# Exploring a nanobody interface with a lichenan-specific enzyme IIA

The target is the bacterial lichenan-specific phosphotransferase enzyme IIA component.

Target sequence: MEELEMQIMNIIVNAGDCKNHAYEALKKAKEKKYEEAEKEMELAEDAIARAHDYQTAMIQKEASGEKVEFSVLFVHAQDHLMTTMSEKNLIQEIIELRKSINC

Starting nanobody, numbered sequentially along the chain: DVQLVESGGGLVQPGGSLRLSCAASESIPSDAWMAWYRQGPGEQRELVAVIFGNGRTIYADSVKGRFTISRDNAKNMVYLLMSNLRPEDTAVYYCNRIGYNPWGQGTQVTVSS

Predicted complex (target, then binder):
Amino acid sequence: MEELEMQIMNIIVNAGDCKNHAYEALKKAKEKKYEEAEKEMELAEDAIARAHDYQTAMIQKEASGEKVEFSVLFVHAQDHLMTTMSEKNLIQEIIELRKSINC
Amino acid sequence: DVQLVESGGGLVQPGGSLRLSCAASESIPSDAWMAWYRQGPGEQRELVAVIFGNGRTIYADSVKGRFTISRDNAKNMVYLLMSNLRPEDTAVYYCNRIGYNPWGQGTQVTVSS
Repeated sequence: MEELEMQIMNIIVNAGDCKNHAYEALKKAKEKKYEEAEKEMELAEDAIARAHDYQTAMIQKEASGEKVEFSVLFVHAQDHLMTTMSEKNLIQEIIELRKSINC
Repeated sequence: DVQLVESGGGLVQPGGSLRLSCAASESIPSDAWMAWYRQGPGEQRELVAVIFGNGRTIYADSVKGRFTISRDNAKNMVYLLMSNLRPEDTAVYYCNRIGYNPWGQGTQVTVSS
């Protein structure tokens, strides 16, 4: 139970890290610091990958026969993961657009 | 926005204890989820302990039974009491509200003989 909750919290935290790096990348791109923006996006990708790994670990536990209780916390973590992935992908497109306009 | 300042770190021998403090610049909502994180040399920042708005706590397996997170809402403080410290607990420790992104400078904890 506590181990499951820690896994759920790690989804939330790592999704948050991804969002922070993605918006920092956008800030750098607005300042025309495209190499720094690329670095921040790489960190965002690393963070969302970690969030996904925690989600996968939970799925693997359920597939092995362990009970995984549905909870509002779990739903909240899935919301964070999905919305963050969408925001990261859109920010990447915005950064590419800004690069094409300024070159 | 709310700034968080970590303190209380230092050099300690294995088996020793430290109490970390986290001071907020403004009131922390009483229902906010607060956490301590740590980052060892060359490692990813990892979640160590969480305290929920109702006071319930959860811990990473690596620190369970040795660390205690607590909060004092009247003083806008969050604490981490660390006992029976091990060399692998050496890290920079950070306090933050779950879901918030600006990180403080952290406080260095070094456990060595």

All structures and outcomes here are computed predictions, not measurements, and real binding may differ.

## 1. R56K/Y59R

R56K/Y59R, in the nanobody's CDR2 loop, ranks higher than the starting design. Lysine at 56 preserves the salt bridge to target E5. Arginine at 59 keeps the backbone hydrogen bond to target E2 and adds a salt bridge to it. That extra charge pair is the likely benefit, though neither substitution is tested alone. This variant becomes the template, the design on which further substitutions are made.

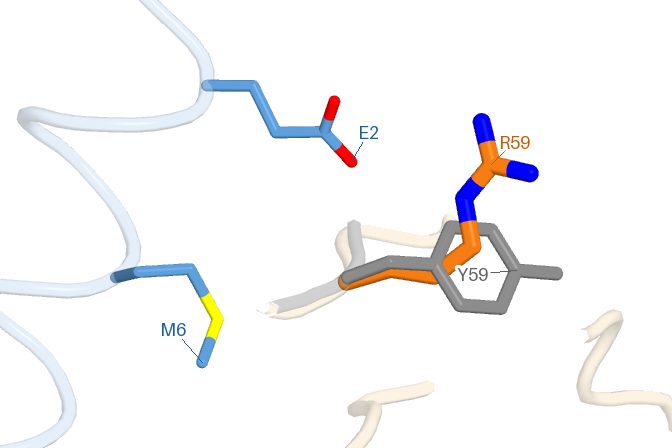
Y59R beside target E2 and M6, with the old side chain in gray, the new one in orange and target residues in blue. These views use one predicted model apiece and draw its polar contacts as dashes; the text counts only contacts that most of the models share.

## 2. I58S/Y100F

I58S/Y100F ranks far lower than the template, and the nanobody can no longer be placed reliably. In CDR2, I58 lies against target E2, E5 and M6, whereas Y100 in CDR3 has no consistent partner. Trading the isoleucine for a small, polar serine is therefore the likelier cause, although the pair leaves this open.

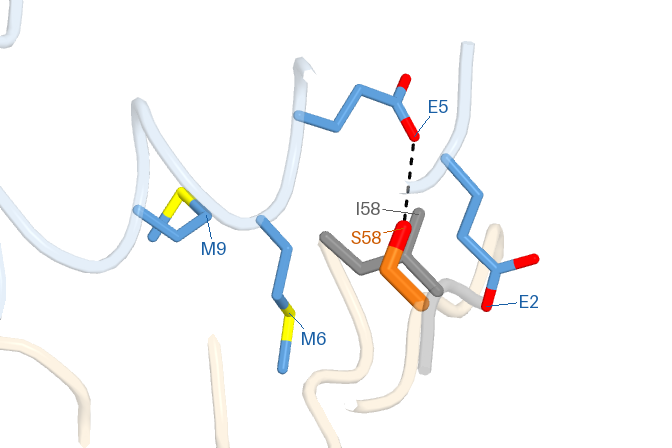
I58S with target E2, E5, M6 and M9.

## 3. I98W

With I98W in CDR3, the design ranks lower. Isoleucine touches target M9, but the bulkier tryptophan meets target H80 instead. Binder Y100 gains hydrogen bonds to target K19 and H80, while binder N101 leaves target N20. The new contacts apparently cannot make up for those lost.

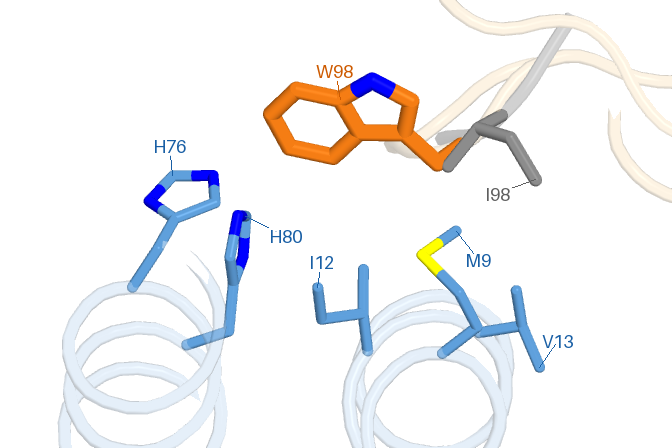
I98W among target M9, I12, V13, H76 and H80.

## 4. I58N

On its own, I58N ranks far lower. No dependable binding orientation emerges. Asparagine is close to isoleucine in size but polar, which suggests that target M6 and the carbon stems of E2 and E5 need a hydrophobic partner.

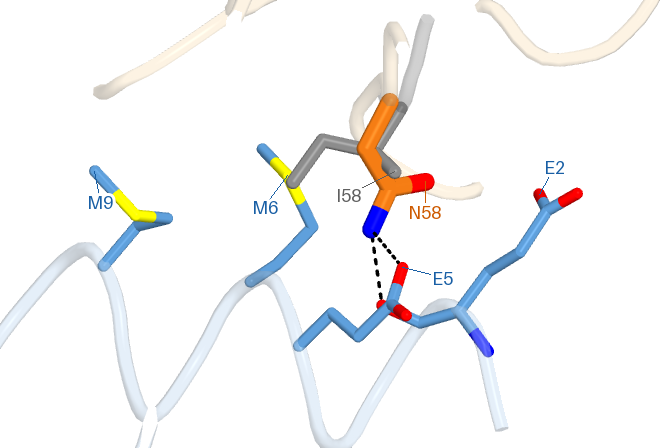
I58N alongside target E2, E5, M6 and M9.

## 5. N101G

N101G in CDR3 ranks about level with the template and is not kept. The asparagine rests against target N20 and hydrogen-bonds to it, while glycine only grazes it. That interaction seems to contribute little overall.

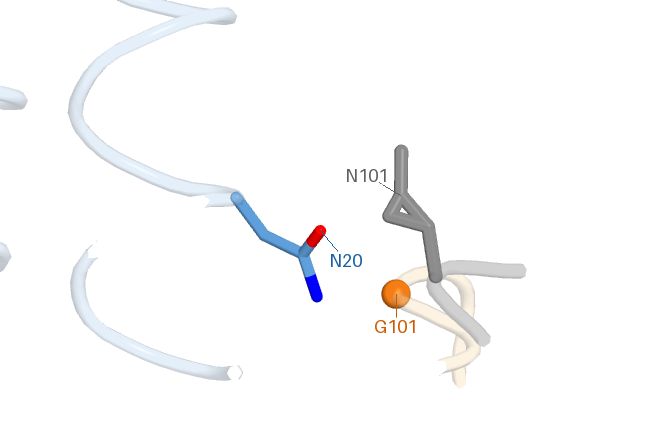
N101G next to target N20.

## 6. F52L/I98R

The F52L/I98R variant ranks lower. F52 in CDR2 and I98 in CDR3 both lean on target M9, and neither replacement holds a lasting contact. Binder W33 also shifts from target L73 toward I12 and V13. Loss of hydrophobic cover around the methionine is a plausible cause, but the two substitutions cannot be separated here.

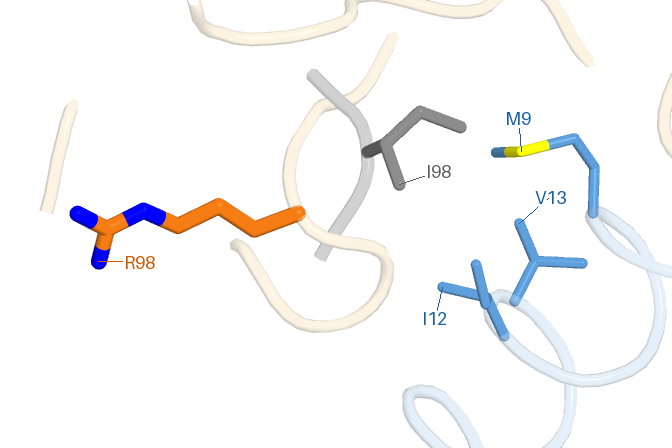
I98R with target M9, I12 and V13.

## 7. G99N

G99N in CDR3 ranks higher and joins the template. Where glycine has no stable contact, asparagine sits against target I12 and hydrogen-bonds to its backbone. The amide probably helps anchor the loop, enough to outweigh the contact lost between binder N101 and target N20.

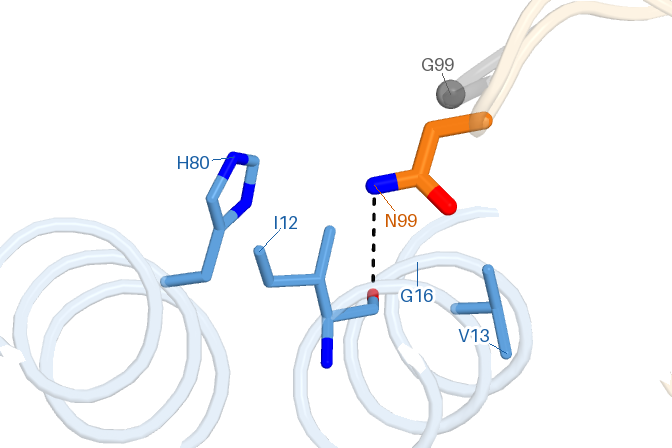
G99N near target I12, V13, G16 and H80.

## 8. F52V

F52V ranks lower than the updated template. Phenylalanine reaches target M9, but the shorter valine finds no regular partner, and binder I58 also loses touch with target E2. Aromatic rings pair well with methionine, and neither leucine nor valine has kept this contact, so hydrophobicity alone seems insufficient.

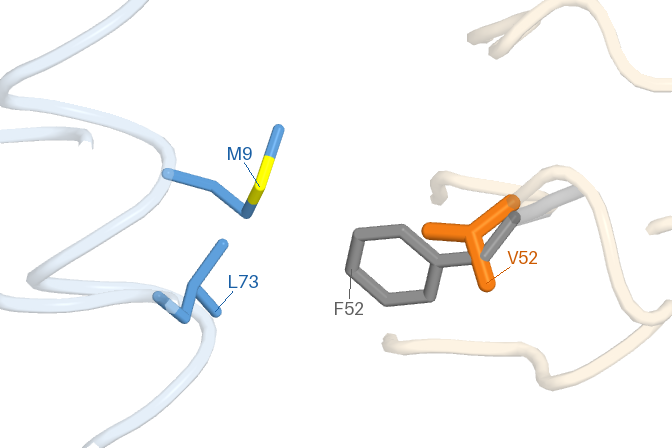
F52V beside target M9 and L73.

## 9. I98W/N99I

Together, I98W/N99I rank far lower. Position 98 trades target M9 and V13 for H80. Isoleucine at 99, whose side chain cannot hydrogen-bond, gives up target I12 and only brushes H80. CDR3 thus loses two neighboring footholds, which may explain the size of the drop.

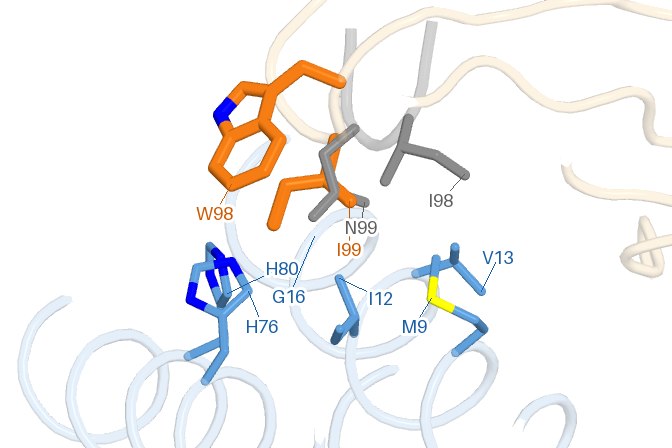
I98W and N99I with target M9, I12, V13, G16, H76 and H80.

## 10. I58H

I58H ranks far lower, and the prediction settles on no trustworthy arrangement of the complex. Histidine's flat, polar ring is presumably a poor stand-in for isoleucine against target E2, E5 and M6, in line with the serine and asparagine variants.

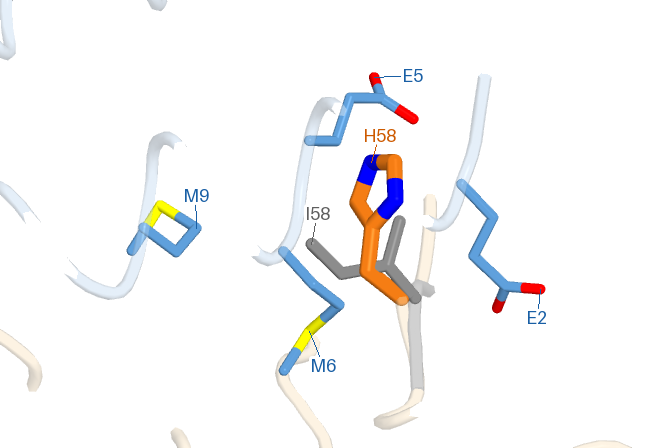
I58H, laid onto the template's pose, with target E2, E5, M6 and M9.

## 11. W33F

In CDR1, W33F ranks lower. Tryptophan spans target M9, L73 and H76, while phenylalanine retains M9 and L73 but misses H76. The larger ring system appears useful for covering this whole patch.

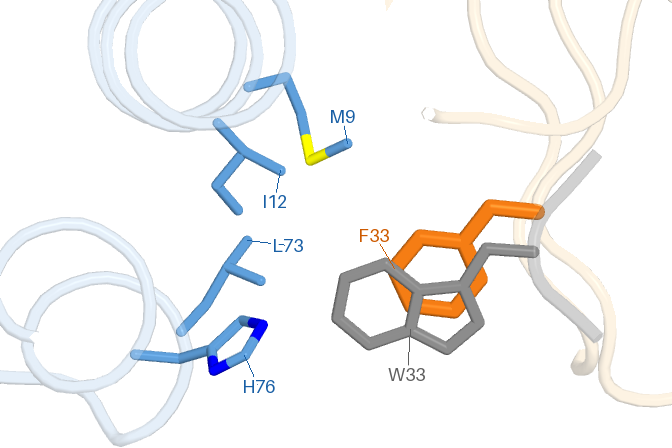
W33F among target M9, I12, L73 and H76.

## 12. V50A/I58V

V50A/I58V, which trims two CDR2 side chains, ranks far lower. Alanine at 50 scarcely reaches target M9, which valine contacts, and valine at 58 keeps target E5 and M6 but loses E2. Binder F52 comes away from M9 as well. Both replacements are nonpolar, so the likely problem is lost volume, though each one's share is unknown.

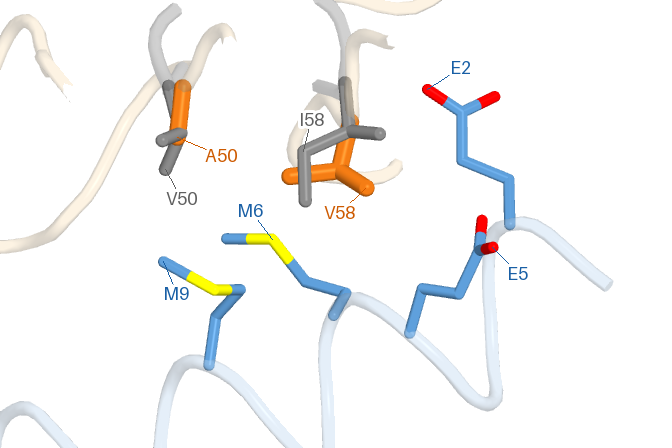
V50A and I58V with target E2, E5, M6 and M9.

## 13. I98D

The design ranks lower with I98D. Aspartate loses isoleucine's contacts with target M9 and V13 and forms no steady ones of its own. Binder W33 and Y37 pick up V13, while W33 lets go of target L73. A short, charged side chain is probably ill suited to this nonpolar surface.

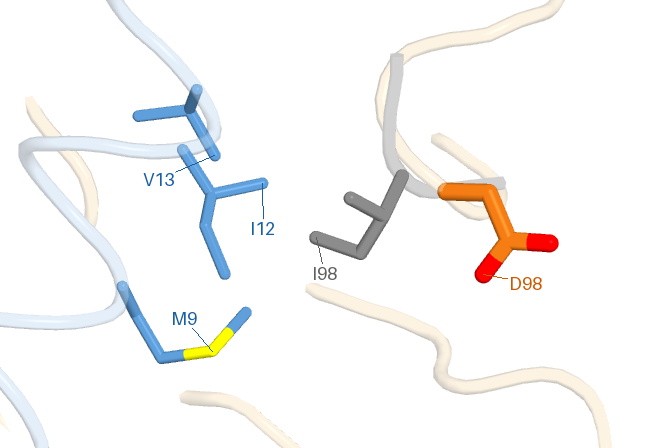
I98D near target M9, I12 and V13.

## 14. I98L

I98L ranks lower too. Leucine touches target M9 and V13 just as isoleucine does, and framework residue Y37 gains a contact with V13. The contacts do not explain the result, although the different branching may matter.

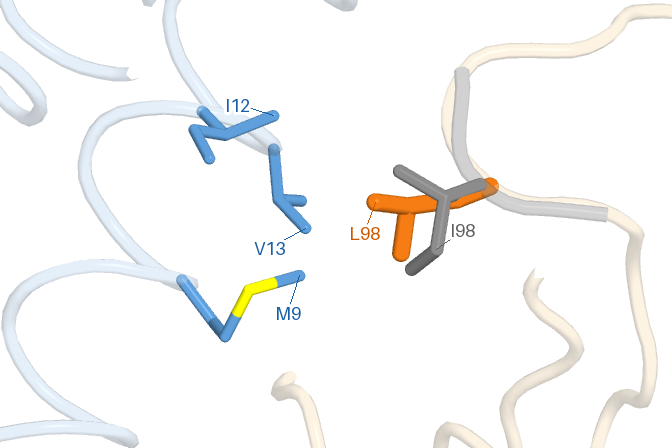
I98L alongside target M9, I12 and V13.

## 15. R59Y/N99G

R59Y/N99G restores two starting residues and ranks far lower. Tyrosine keeps the backbone hydrogen bond to target E2 but cannot form the salt bridge. Glycine loses target I12 and only skims G16, and binder I98 slips off target V13. The result fits the earlier gains involving these positions, without showing which matters more.

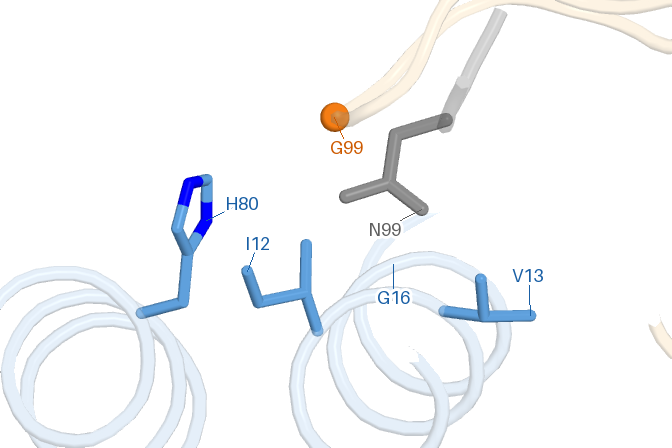
N99G with target I12, V13, G16 and H80.

## 16. I58L/N99I

The I58L/N99I pair ranks lower. Leucine at 58 holds target E5 and M6 but not E2, and isoleucine at 99 loses the hydrogen bond and packing with target I12. Either loss could be responsible, and a new contact between binder Y100 and target N20 does not appear to compensate.

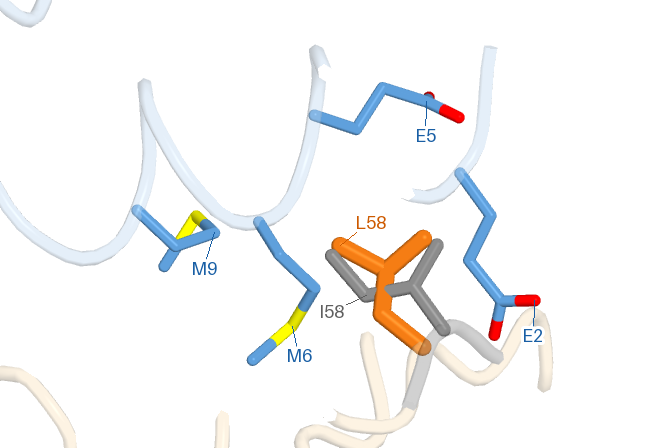
I58L beside target E2, E5, M6 and M9.

## 17. N101R

N101R ranks higher and is kept. In this template, the asparagine hardly reaches target N20. The longer arginine lies along N20 and forms a salt bridge with target D17, so reach and positive charge probably supply what asparagine and glycine both lack.

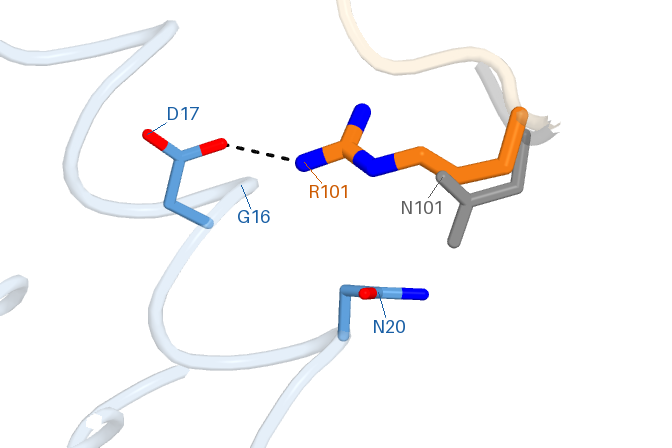
N101R near target G16, D17 and N20.

## The final design

The best design carries R56K/Y59R/G99N/N101R and ranks far higher than the start. Its interface is predicted with moderate confidence.

Final sequence: DVQLVESGGGLVQPGGSLRLSCAASESIPSDAWMAWYRQGPGEQRELVAVIFGNGKTIRADSVKGRFTISRDNAKNMVYLLMSNLRPEDTAVYYCNRINYRPWGQGTQVTVSS

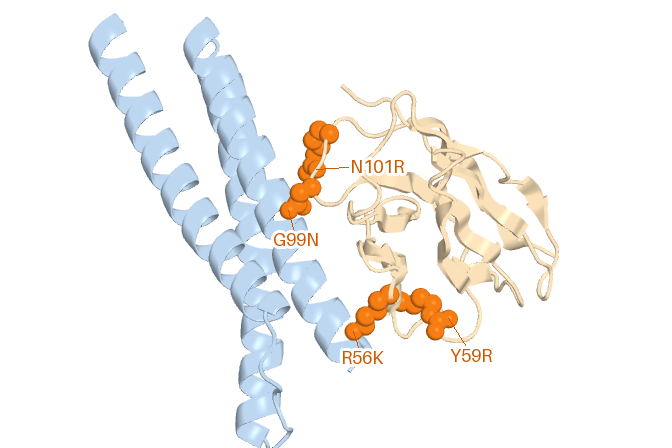
The final complex, with the target in pale blue, the nanobody in pale orange and the side chains that differ from the start as orange spheres.

## What this target wants from a binder

The predictions favor close hydrophobic packing on the helical surface around target M6, M9 and V13. Binder L47, V50, F52 and I98 gather around M9, and W33 extends that cover to target L73 and H76. Large aromatics are preferred at binder positions 33 and 52, and isoleucine at 58 and 98, where even variants with similar side chains rank lower.

Around this center, the predictions favor polar side chains with a definite partner. Binder K56 pairs with target E5, binder R59 and K64 with target E2, and binder R101 with target D17. An asparagine at binder position 99 supplies a hydrogen bond to the backbone of target I12.

The modelled results argue most strongly against polar residues at binder position 58. They also discourage charge or extra bulk at 98, smaller side chains around target M9, and giving up the amide at binder position 99.